Biochemist: The target is thioredoxin from Paenibacillaceae: MLQEWKKEENDFVALYFYTPLCGTCKVGERMLEVVQVALPEVKIYKVNINLHVEWAHEWKIESVPCLVVVKGGKVVEKRYAMQSVGHLYELLKEKLG

The starting antibody Fv is: VH: DVQLQESGPSLVKPSQTLSLTCSVTGDSIDSDYWSWIRKFPGNRLEYMGYVEDDGEAAYNPSLKSRISITRDTSKNQYYLDLNSVTTEDTATYYCANGAFDYWGQGTLVTVSA VL: DIVLTQSPATLSVTPGNSVSLSCRASQSVISFLHWYQQKSHESPRLLIKYASSRESGIPSRFRGRGRGTRFRLSINSVETEDFGMYFCQQVLQAPLTFGGGTKLEIK

In silico complex, binder last:
Amino acid sequence: MLQEWKKEENDFVALYFYTPLCGTCKVGERMLEVVQVALPEVKIYKVNINLHVEWAHEWKIESVPCLVVVKGGKVVEKRYAMQSVGHLYELLKEKLG
Amino acid sequence: DVQLQESGPSLVKPSQTLSLTCSVTGDSIDSDYWSWIRKFPGNRLEYMGYVEDDGEAAYNPSLKSRISITRDTSKNQYYLDLNSVTTEDTATYYCANGAFDYWGQGTLVTVSA
Amino acid sequence: DIVLTQSPATLSVTPGNSVSLSCRASQSVISFLHWYQQKSHESPRLLIKYASSRESGIPSRFRGRGRGTRFRLSINSVETEDFGMYFCQQVLQAPLTFGGGTKLEIK
């Protein structure tokens, strides 16, 4: 189960922006749960936009689902297409360095 | 093909509990969000709340804890309970899935003495 | 709560002409706005998600646009089956809210 982000500081974090009432968001969440098991060194959190509207504005989220990867305090990836477990794994592994 | 259908009483007396059932076919309620929406006389729509595939629910604060949305996965049904109704709760009640692309037909509930 | 104000309340049009319906939000909803059609004695029908993404099966004459606080639904060459109520809904901030609707009627 992905944890809700508590806005804790991390040098490398993946943030999965979602809303309730979004079926494709649940599919992407399941994919990232698998990735989290395969890459335990990467912190993957979810963010409920309906409860954190200010973060949707701050991170310029246009629709959900949306995955944002932050490294060293900077956004290094933002994507709206989750595609597959394999694609997400390779993405996060590549960005981790 | 997903279909939703509301069922329940069409007339409820003030102070009673309004109880409705949404029967879902063509998909499992284990995999989505399931909502209740109502439309008042005069065409005003109000989002009431949802129950999630894990049984967690969230509600519109305007309903002041009068509302409960629950499910029974063995029957593929989810439910609305609205306590302490008044005539202001007279509306057409709709069930819908999380993406709002499937809606029931709606059921008119009149609250009257 | 985010208030959605739809205008005009009623729009009369001759079939074949084009129309544009307005939805204004009391604060920015980014692009988290949906459009619905509701005909008499029917349930709402989702037309547009996230301001501009047309639902599967919705004719291309329906087009949504807008961002922030101002949104429009355009219907090119209105057909007789298009008459009815149109609602916008914001899906950014709980509680989710709907506009008051625009009635599209035959002129």
């Amino acid at each position: 189960m992905l944890q809700e982000w508590k806005k804790e500081e991390n040098d490398f974090v993946a943030l999965y922006f979602y809303t309730p009432l979004c079926g494709t968001c649940k599919v992407g969440e399941r994919m990232l749960e698998v990735v989290q098991v395969a890459l335990p060194e990467v912190k993957i959190y979810k963010v409920n936009i309906n409860l954190h509207v200010e973060w949707a504005h701050e991170w310029k989220i246009e629709s959900v689902p949306c995955l944002v990867v932050v490294k060293g305090g900077k956004v290094v990836e933002k994507r709206y297409a989750m595609q597959s477990v394999g694609h997400l794994y390779e993405l996060l592994k590549e960005k981790l360095g | 093909d997903v279909q939703l259908q509301e069922s329940g009483p069409s007339l409820v007396k003030p102070s009673q509990t309004l109880s409705l059932t949404c029967s879902v076919t063509g998909d499992s309620i284990d995999s989505d969000y399931w909502s209740w929406i109502r439309k008042f006389p005069g065409n005003r729509l109000e989002y009431m709340g949802y129950v999630e595939d894990d049984g967690e629910a969230a509600y519109n604060p305007s309903l002041k804890s009068r509302i409960s949305i629950t499910r029974d996965t063995s029957k593929n049904q989810y439910y609305l309970d609205l306590n302490s109704v008044t005539t202001e709760d007279t509306a057409t009640y709709y069930c819908a899935n999380g993406a709002f692309d499937y809606w029931g037909q709606g059921t008119l509930v009149t609250v009257s003495a | 709560d985010i208030v959605l104000t739809q205008s005009p309340a009623t729009l009369s049009v001759t079939p074949g002409n084009s129309v544009s319906l307005s939805c204004r939000a009391s604060q920015s909803v980014i692009s988290f706005l949906h459009w619905y059609q509701q005909k008499s004695h029917e349930s709402p029908r989702l037309l547009i998600k996230y301001a501009s993404s047309r639902e599967s099966g919705i004719p291309s004459r329906f087009r949504g646009r807008g961002r922030g606080t101002r949104f429009r639904l355009s219907i090119n060459s209105v057909e007789t089956e298009d008459f009815g109520m149109y609602f916008c809904q914001q899906v950014l901030q709980a509680p989710l809210t709907f506009g008051g609707g625009t009635k599209l009627e035959i002129k």

Structural biologist: Every structure here, like every gain, loss or tie, is computed rather than measured.

Biochemist: Numbering each chain sequentially, the first step makes VH Y50S and VL Y50V. The VH tyrosine rests against target P20 and L21, the VL tyrosine against target S63 and V64. Which way does predicted binding move?

Structural biologist: Sharply downward, so the start remains the running best. No reliable binding pose emerges. Smaller side chains probably sacrifice aromatic packing, though neither replacement can be singled out.

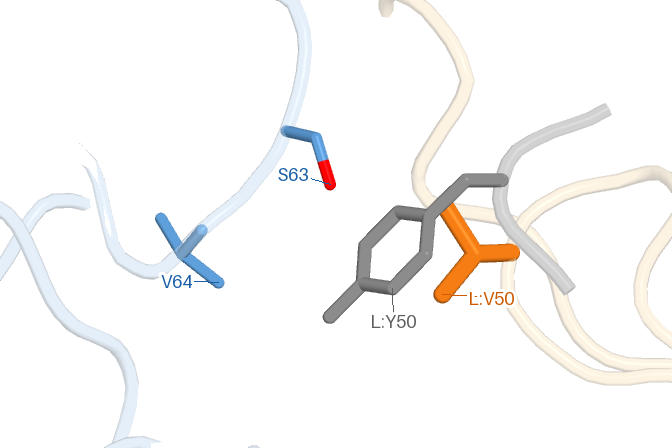
VL Y50V beside target S63 and V64, with the old side chain gray, the new one orange and target residues blue. Only one of the repeated predictions is pictured each time, with dashes for its possible hydrogen bonds; the text counts only contacts that most of the models share.

Biochemist: VL S28 grazes target H57, while VL I30 lies against target A56, H57 and E62. Should S28H with I30F be avoided?

Structural biologist: Yes, predicted binding drops. Both positions keep their partners, and VL A94 gains packing with target N50, but contacts elsewhere with target L21, I61 and S63 disappear. The bulkier rings may shift the fit.

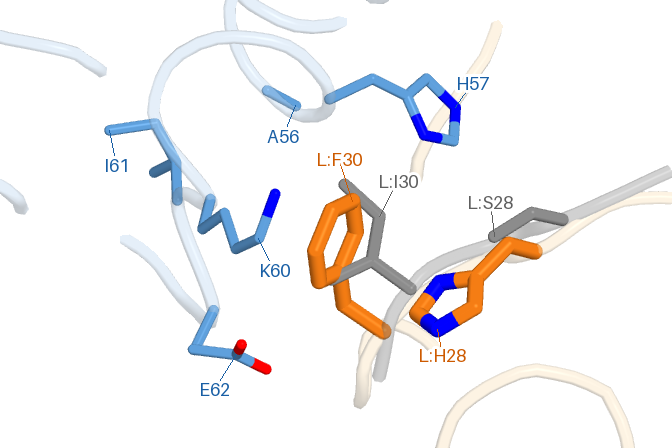
VL I30F and S28H with target A56, H57, K60, I61 and E62.

Biochemist: VH D32 brushes target G23. What consequence does D32E have?

Structural biologist: Essentially none for modelled binding, so D32 stays. The glutamate finds no lasting target contact, suggesting its extra length adds little.

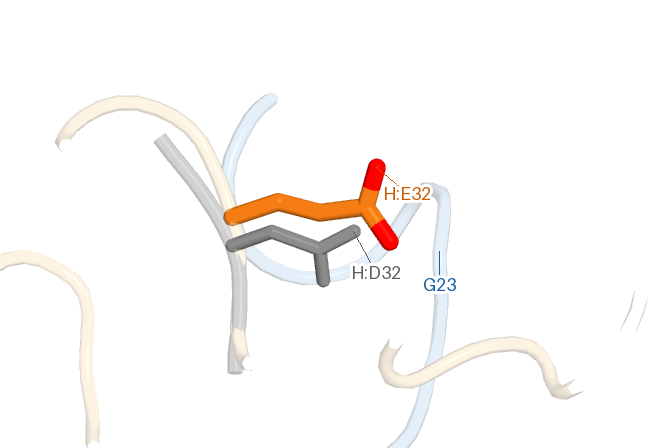
VH D32E near target G23.

Biochemist: Back at VH Y50, against target P20 and L21, where does Y50F take binding?

Structural biologist: Nowhere much; the prediction stays flat and tyrosine remains. Phenylalanine covers the same residues, so the hydroxyl seems dispensable.

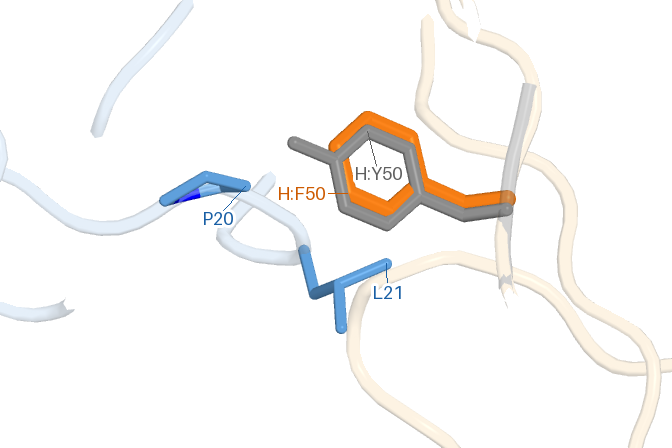
VH Y50F with target P20 and L21.

Biochemist: VH F100, in CDR-H3, leans on target L21. Is F100M one to avoid?

Structural biologist: No, it boosts predicted binding and becomes the running best. Methionine still meets target L21, which gains VL V91 as a partner and loses VH Y33 and Y50. A flexible chain may let that leucine settle more comfortably.

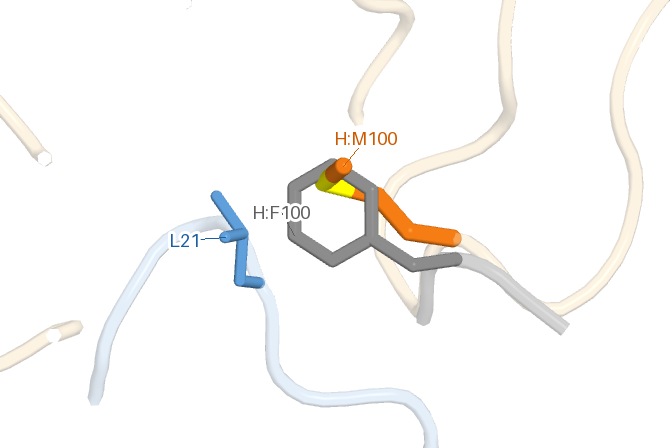
VH F100M beside target L21.

Biochemist: VH Y33 now contacts target P20 and K26, and VH M100 target L21. What follows from Y33I with M100I?

Structural biologist: Expected binding weakens, so neither is kept. VH I33 retains target P20 but loses K26, and VH I100 hardly reaches target L21. Either shortfall in reach could be responsible.

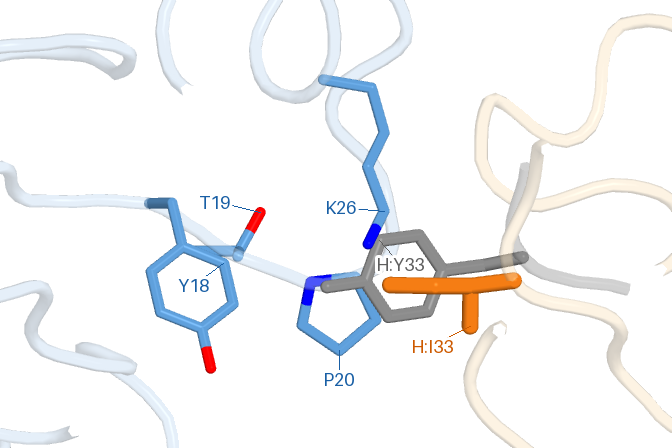
VH Y33I with target Y18, T19, P20 and K26.

Biochemist: VL F32, in CDR-L1, nestles among target I49, I61, E62, S63 and V64. Which direction does binding go with F32V?

Structural biologist: Steeply downward in the prediction, so F32 stays. The complex has no dependable pose; valine is probably too small to cover this largely hydrophobic patch.

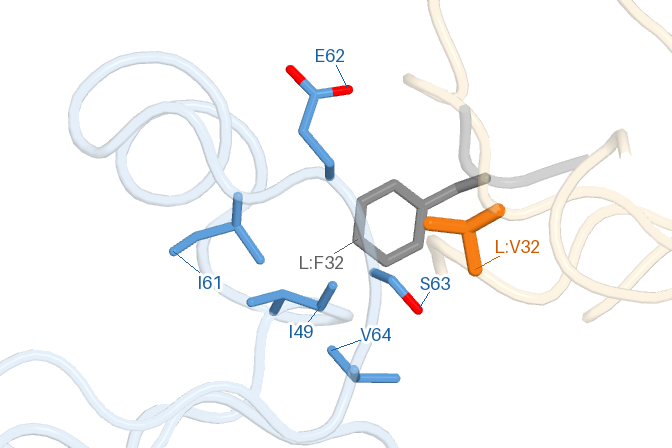
VL F32V with target I49, I61, E62, S63 and V64.

Biochemist: VL L96, in CDR-L3, touches target L21. Should L96F be avoided?

Structural biologist: Not necessarily; it's predicted to be about neutral, though it isn't adopted. The ring keeps target L21 and also reaches N50, without evident benefit.

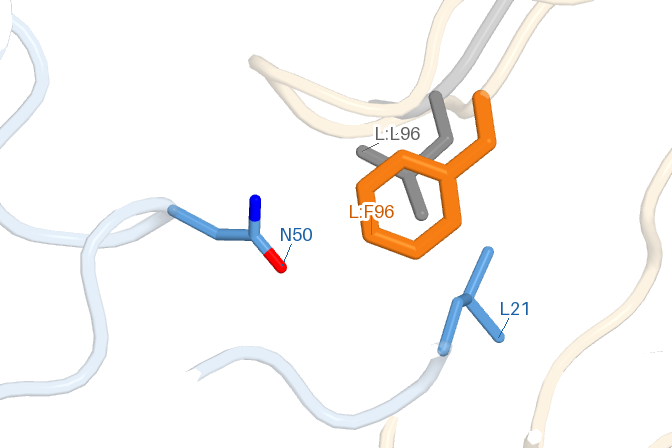
VL L96F with target L21 and N50.

Biochemist: VH Y33 sits against target P20 and K26, while VH A99 skims target L21 and G23. What do Y33T and A99G do together?

Structural biologist: Computed binding strengthens, giving a new running best. VH T33 hydrogen-bonds to the target P20 backbone and packs against P20 and L21, while VH G99 forms a backbone-to-backbone hydrogen bond with target L21. That leucine regains VH Y50 but loses VH M100 and VL V91, and VH E52 meets target P20. Smaller residues may let the target loop approach closely enough for backbone bonding, but the credit belongs to the pair.

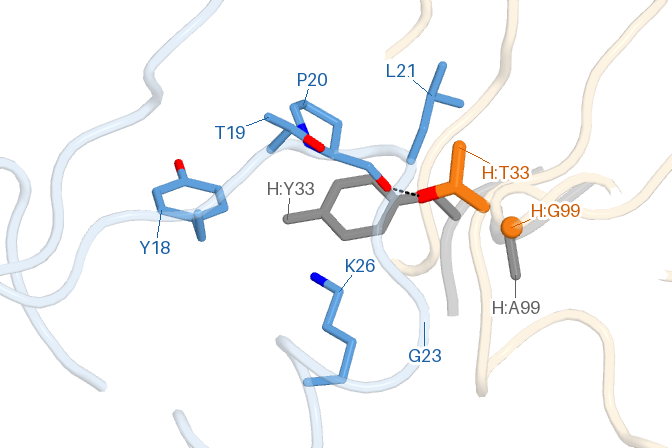
VH Y33T and A99G with target Y18, T19, P20, L21, G23 and K26.

Biochemist: VL I30 contacts target A56, H57 and E62; VL A94 currently has no consistent partner. Which way do I30L and A94L move binding?

Structural biologist: Downward, as modelled, so both are set aside. VL L30 loses target E62, and VL L94 only grazes target N50. Target L21 also loses its VH Y50 packing and VH G99 bond. Altered branching at VL position 30 might disturb the fit, but this step doesn't isolate it.

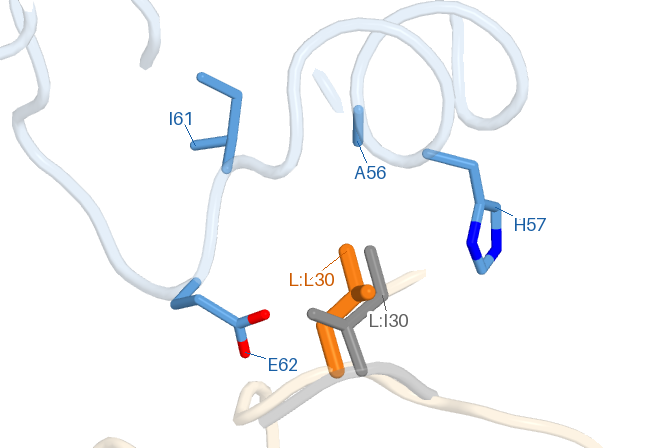
VL I30L with target A56, H57, I61 and E62.

Biochemist: VH G98 makes glancing contact with target L21. Should a designer steer clear of G98Y?

Structural biologist: Yes, predicted binding falls sharply, and glycine stays. Tyrosine lies against target L21, C22 and G23, but the VH G99 backbone bond disappears. Its bulk probably holds the loops apart.

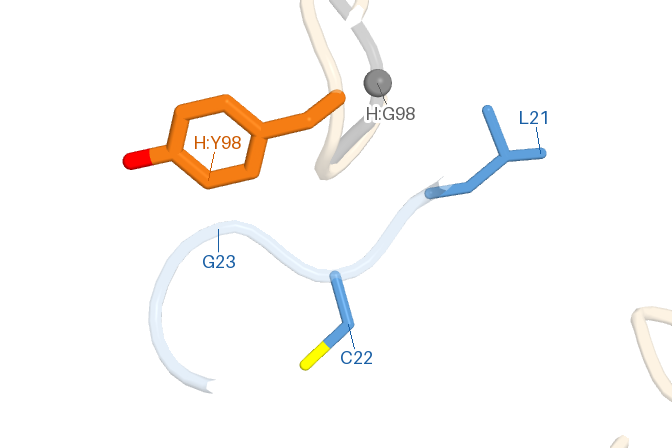
VH G98Y with target L21, C22 and G23.

Biochemist: VH E52 rests on target P20. VL L92 touches target V53 and hydrogen-bonds through its backbone to target N50. What is the effect of E52L with L92T?

Structural biologist: Expected binding becomes much weaker, so neither carries forward. There is no trustworthy pose to explain it. Threonine might cover target V53 poorly, or leucine might suit the glutamate's surroundings badly.

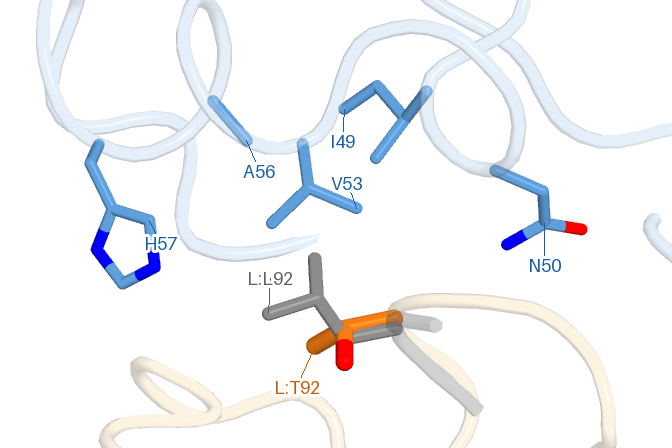
VL L92T, laid onto the earlier design's pose, with target I49, N50, V53, A56 and H57.

Biochemist: VL S31 only brushes target E62 in the running best. Where does binding head with S31N?

Structural biologist: Far downward, by prediction, so serine stays. Yet asparagine packs against target E62 and hydrogen-bonds to its backbone. The contacts don't explain this loss.

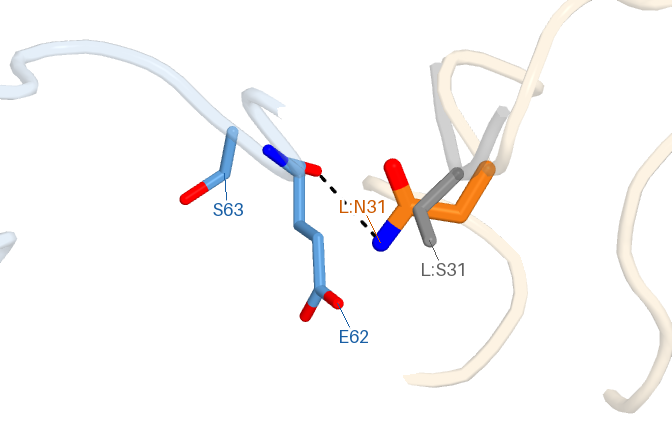
VL S31N with target E62 and S63.

Biochemist: VH T33 bonds to the target P20 backbone and touches P20 and L21; VH E52 also meets that proline. Should T33L with E52D be avoided?

Structural biologist: Yes, computed binding drops, and the running best stands. VH L33 keeps only packing with target P20, VH D52 has no stable contact, and the VH G99 bond goes. Leucine lacks threonine's hydroxyl and aspartate is shorter than glutamate; either could matter.

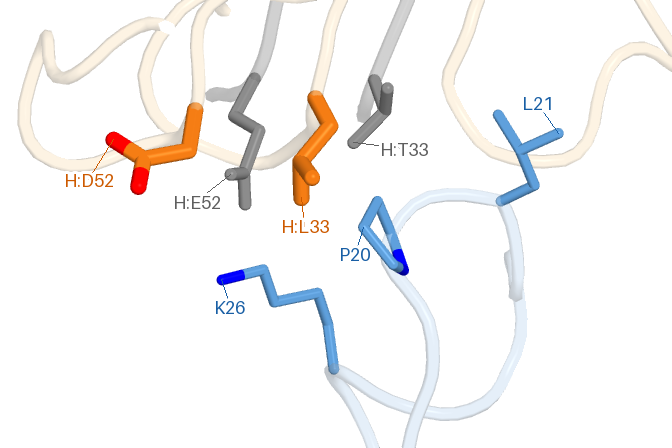
VH T33L and E52D with target P20, L21 and K26.

Biochemist: The VL V91 backbone hydrogen-bonds to target N50, while VL A94 still lacks a steady partner. What consequence does V91T with A94L have?

Structural biologist: Predicted binding becomes stronger, and both join the running best. VL T91 keeps the bond, and VL L94 packs against target N50. That added cover may help, but A94L also appears in the unfavorable pair with I30L, so it can't take sole credit.

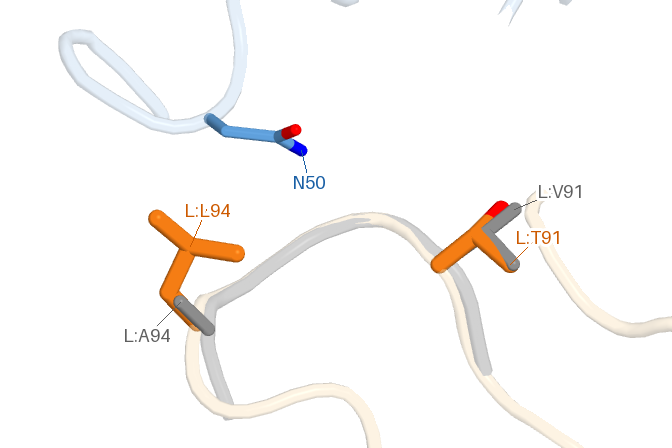
VL V91T and A94L beside target N50.

Biochemist: VH Y50 covers target P20 and L21, and VL S28 skims target H57. Which direction does binding take with VH Y50N and VL S28I?

Structural biologist: Downward in the model, so neither is retained. VL I28 settles against target H57, but VH N50 scarcely reaches target L21. The hydrogen bonds from VH T33 to target K26 and VH G99 to target L21 vanish. Losing the ring plausibly outweighs the new contact.

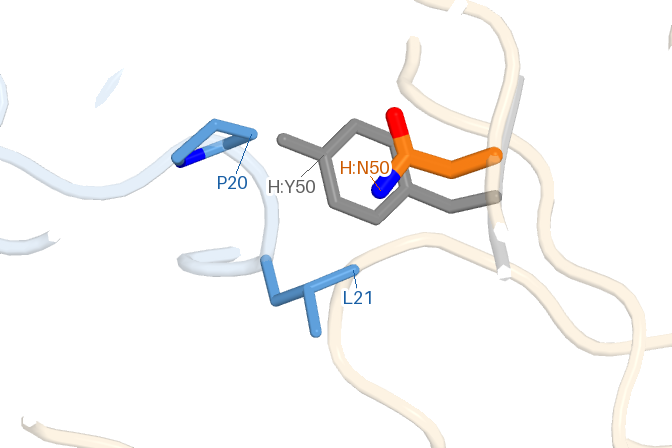
VH Y50N with target P20 and L21.

Biochemist: Which design comes out best overall?

Structural biologist: The one carrying VH Y33T, A99G and F100M with VL V91T and A94L. It is predicted to bind far better than the start, with a confidently modelled interface: VH: DVQLQESGPSLVKPSQTLSLTCSVTGDSIDSDTWSWIRKFPGNRLEYMGYVEDDGEAAYNPSLKSRISITRDTSKNQYYLDLNSVTTEDTATYYCANGGMDYWGQGTLVTVSA VL: DIVLTQSPATLSVTPGNSVSLSCRASQSVISFLHWYQQKSHESPRLLIKYASSRESGIPSRFRGRGRGTRFRLSINSVETEDFGMYFCQQTLQLPLTFGGGTKLEIK

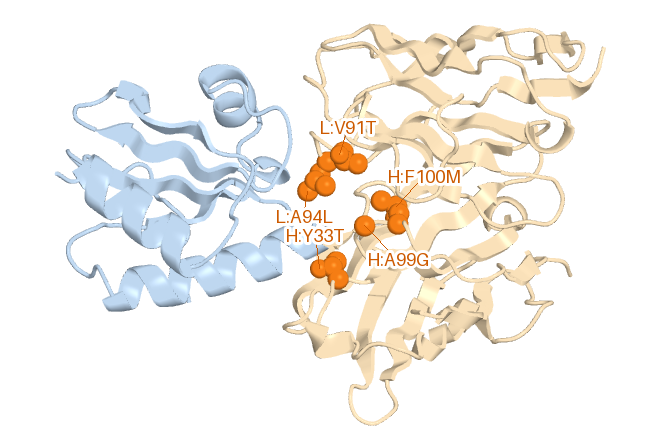
The final complex, with the target pale blue, the binder pale orange and side chains differing from the start as orange spheres.

Biochemist: So what does this target want from a binder?

Structural biologist: Around target P20 and L21, the predictions favor a close approach with backbone hydrogen bonds: small, hydroxyl-bearing VH T33 together with VH G99, and glycine at VH 98. An aromatic ring at VH 50 supplies packing, alongside VH Y47, VH E52 and VL L96. Methionine is favored over phenylalanine at VH 100, although its direct packing doesn't persist.

Across target I49 and I61 to V64, they favor the large ring of VL F32, flanked by VL I30 and Y50. Target N50 takes backbone bonds from VL T91 and L92 and packing from VL L94, while VL L92 and Q93 cover target V53. Salt bridges join VH D53 to target K26 and VL R67 to target E62, though no step tests them.

The predictions argue against shrinking VL F32, adding bulk at VH 98 or placing asparagine at VL 31. Less certainly, because the replacements come in pairs, they disfavor removing the rings at position 50 of either chain, putting leucine or isoleucine at VH 33, and changing VL I30, VL L92 or VH E52. Extra contacts alone don't ensure better predicted binding, especially when they cost the backbone bond to target L21.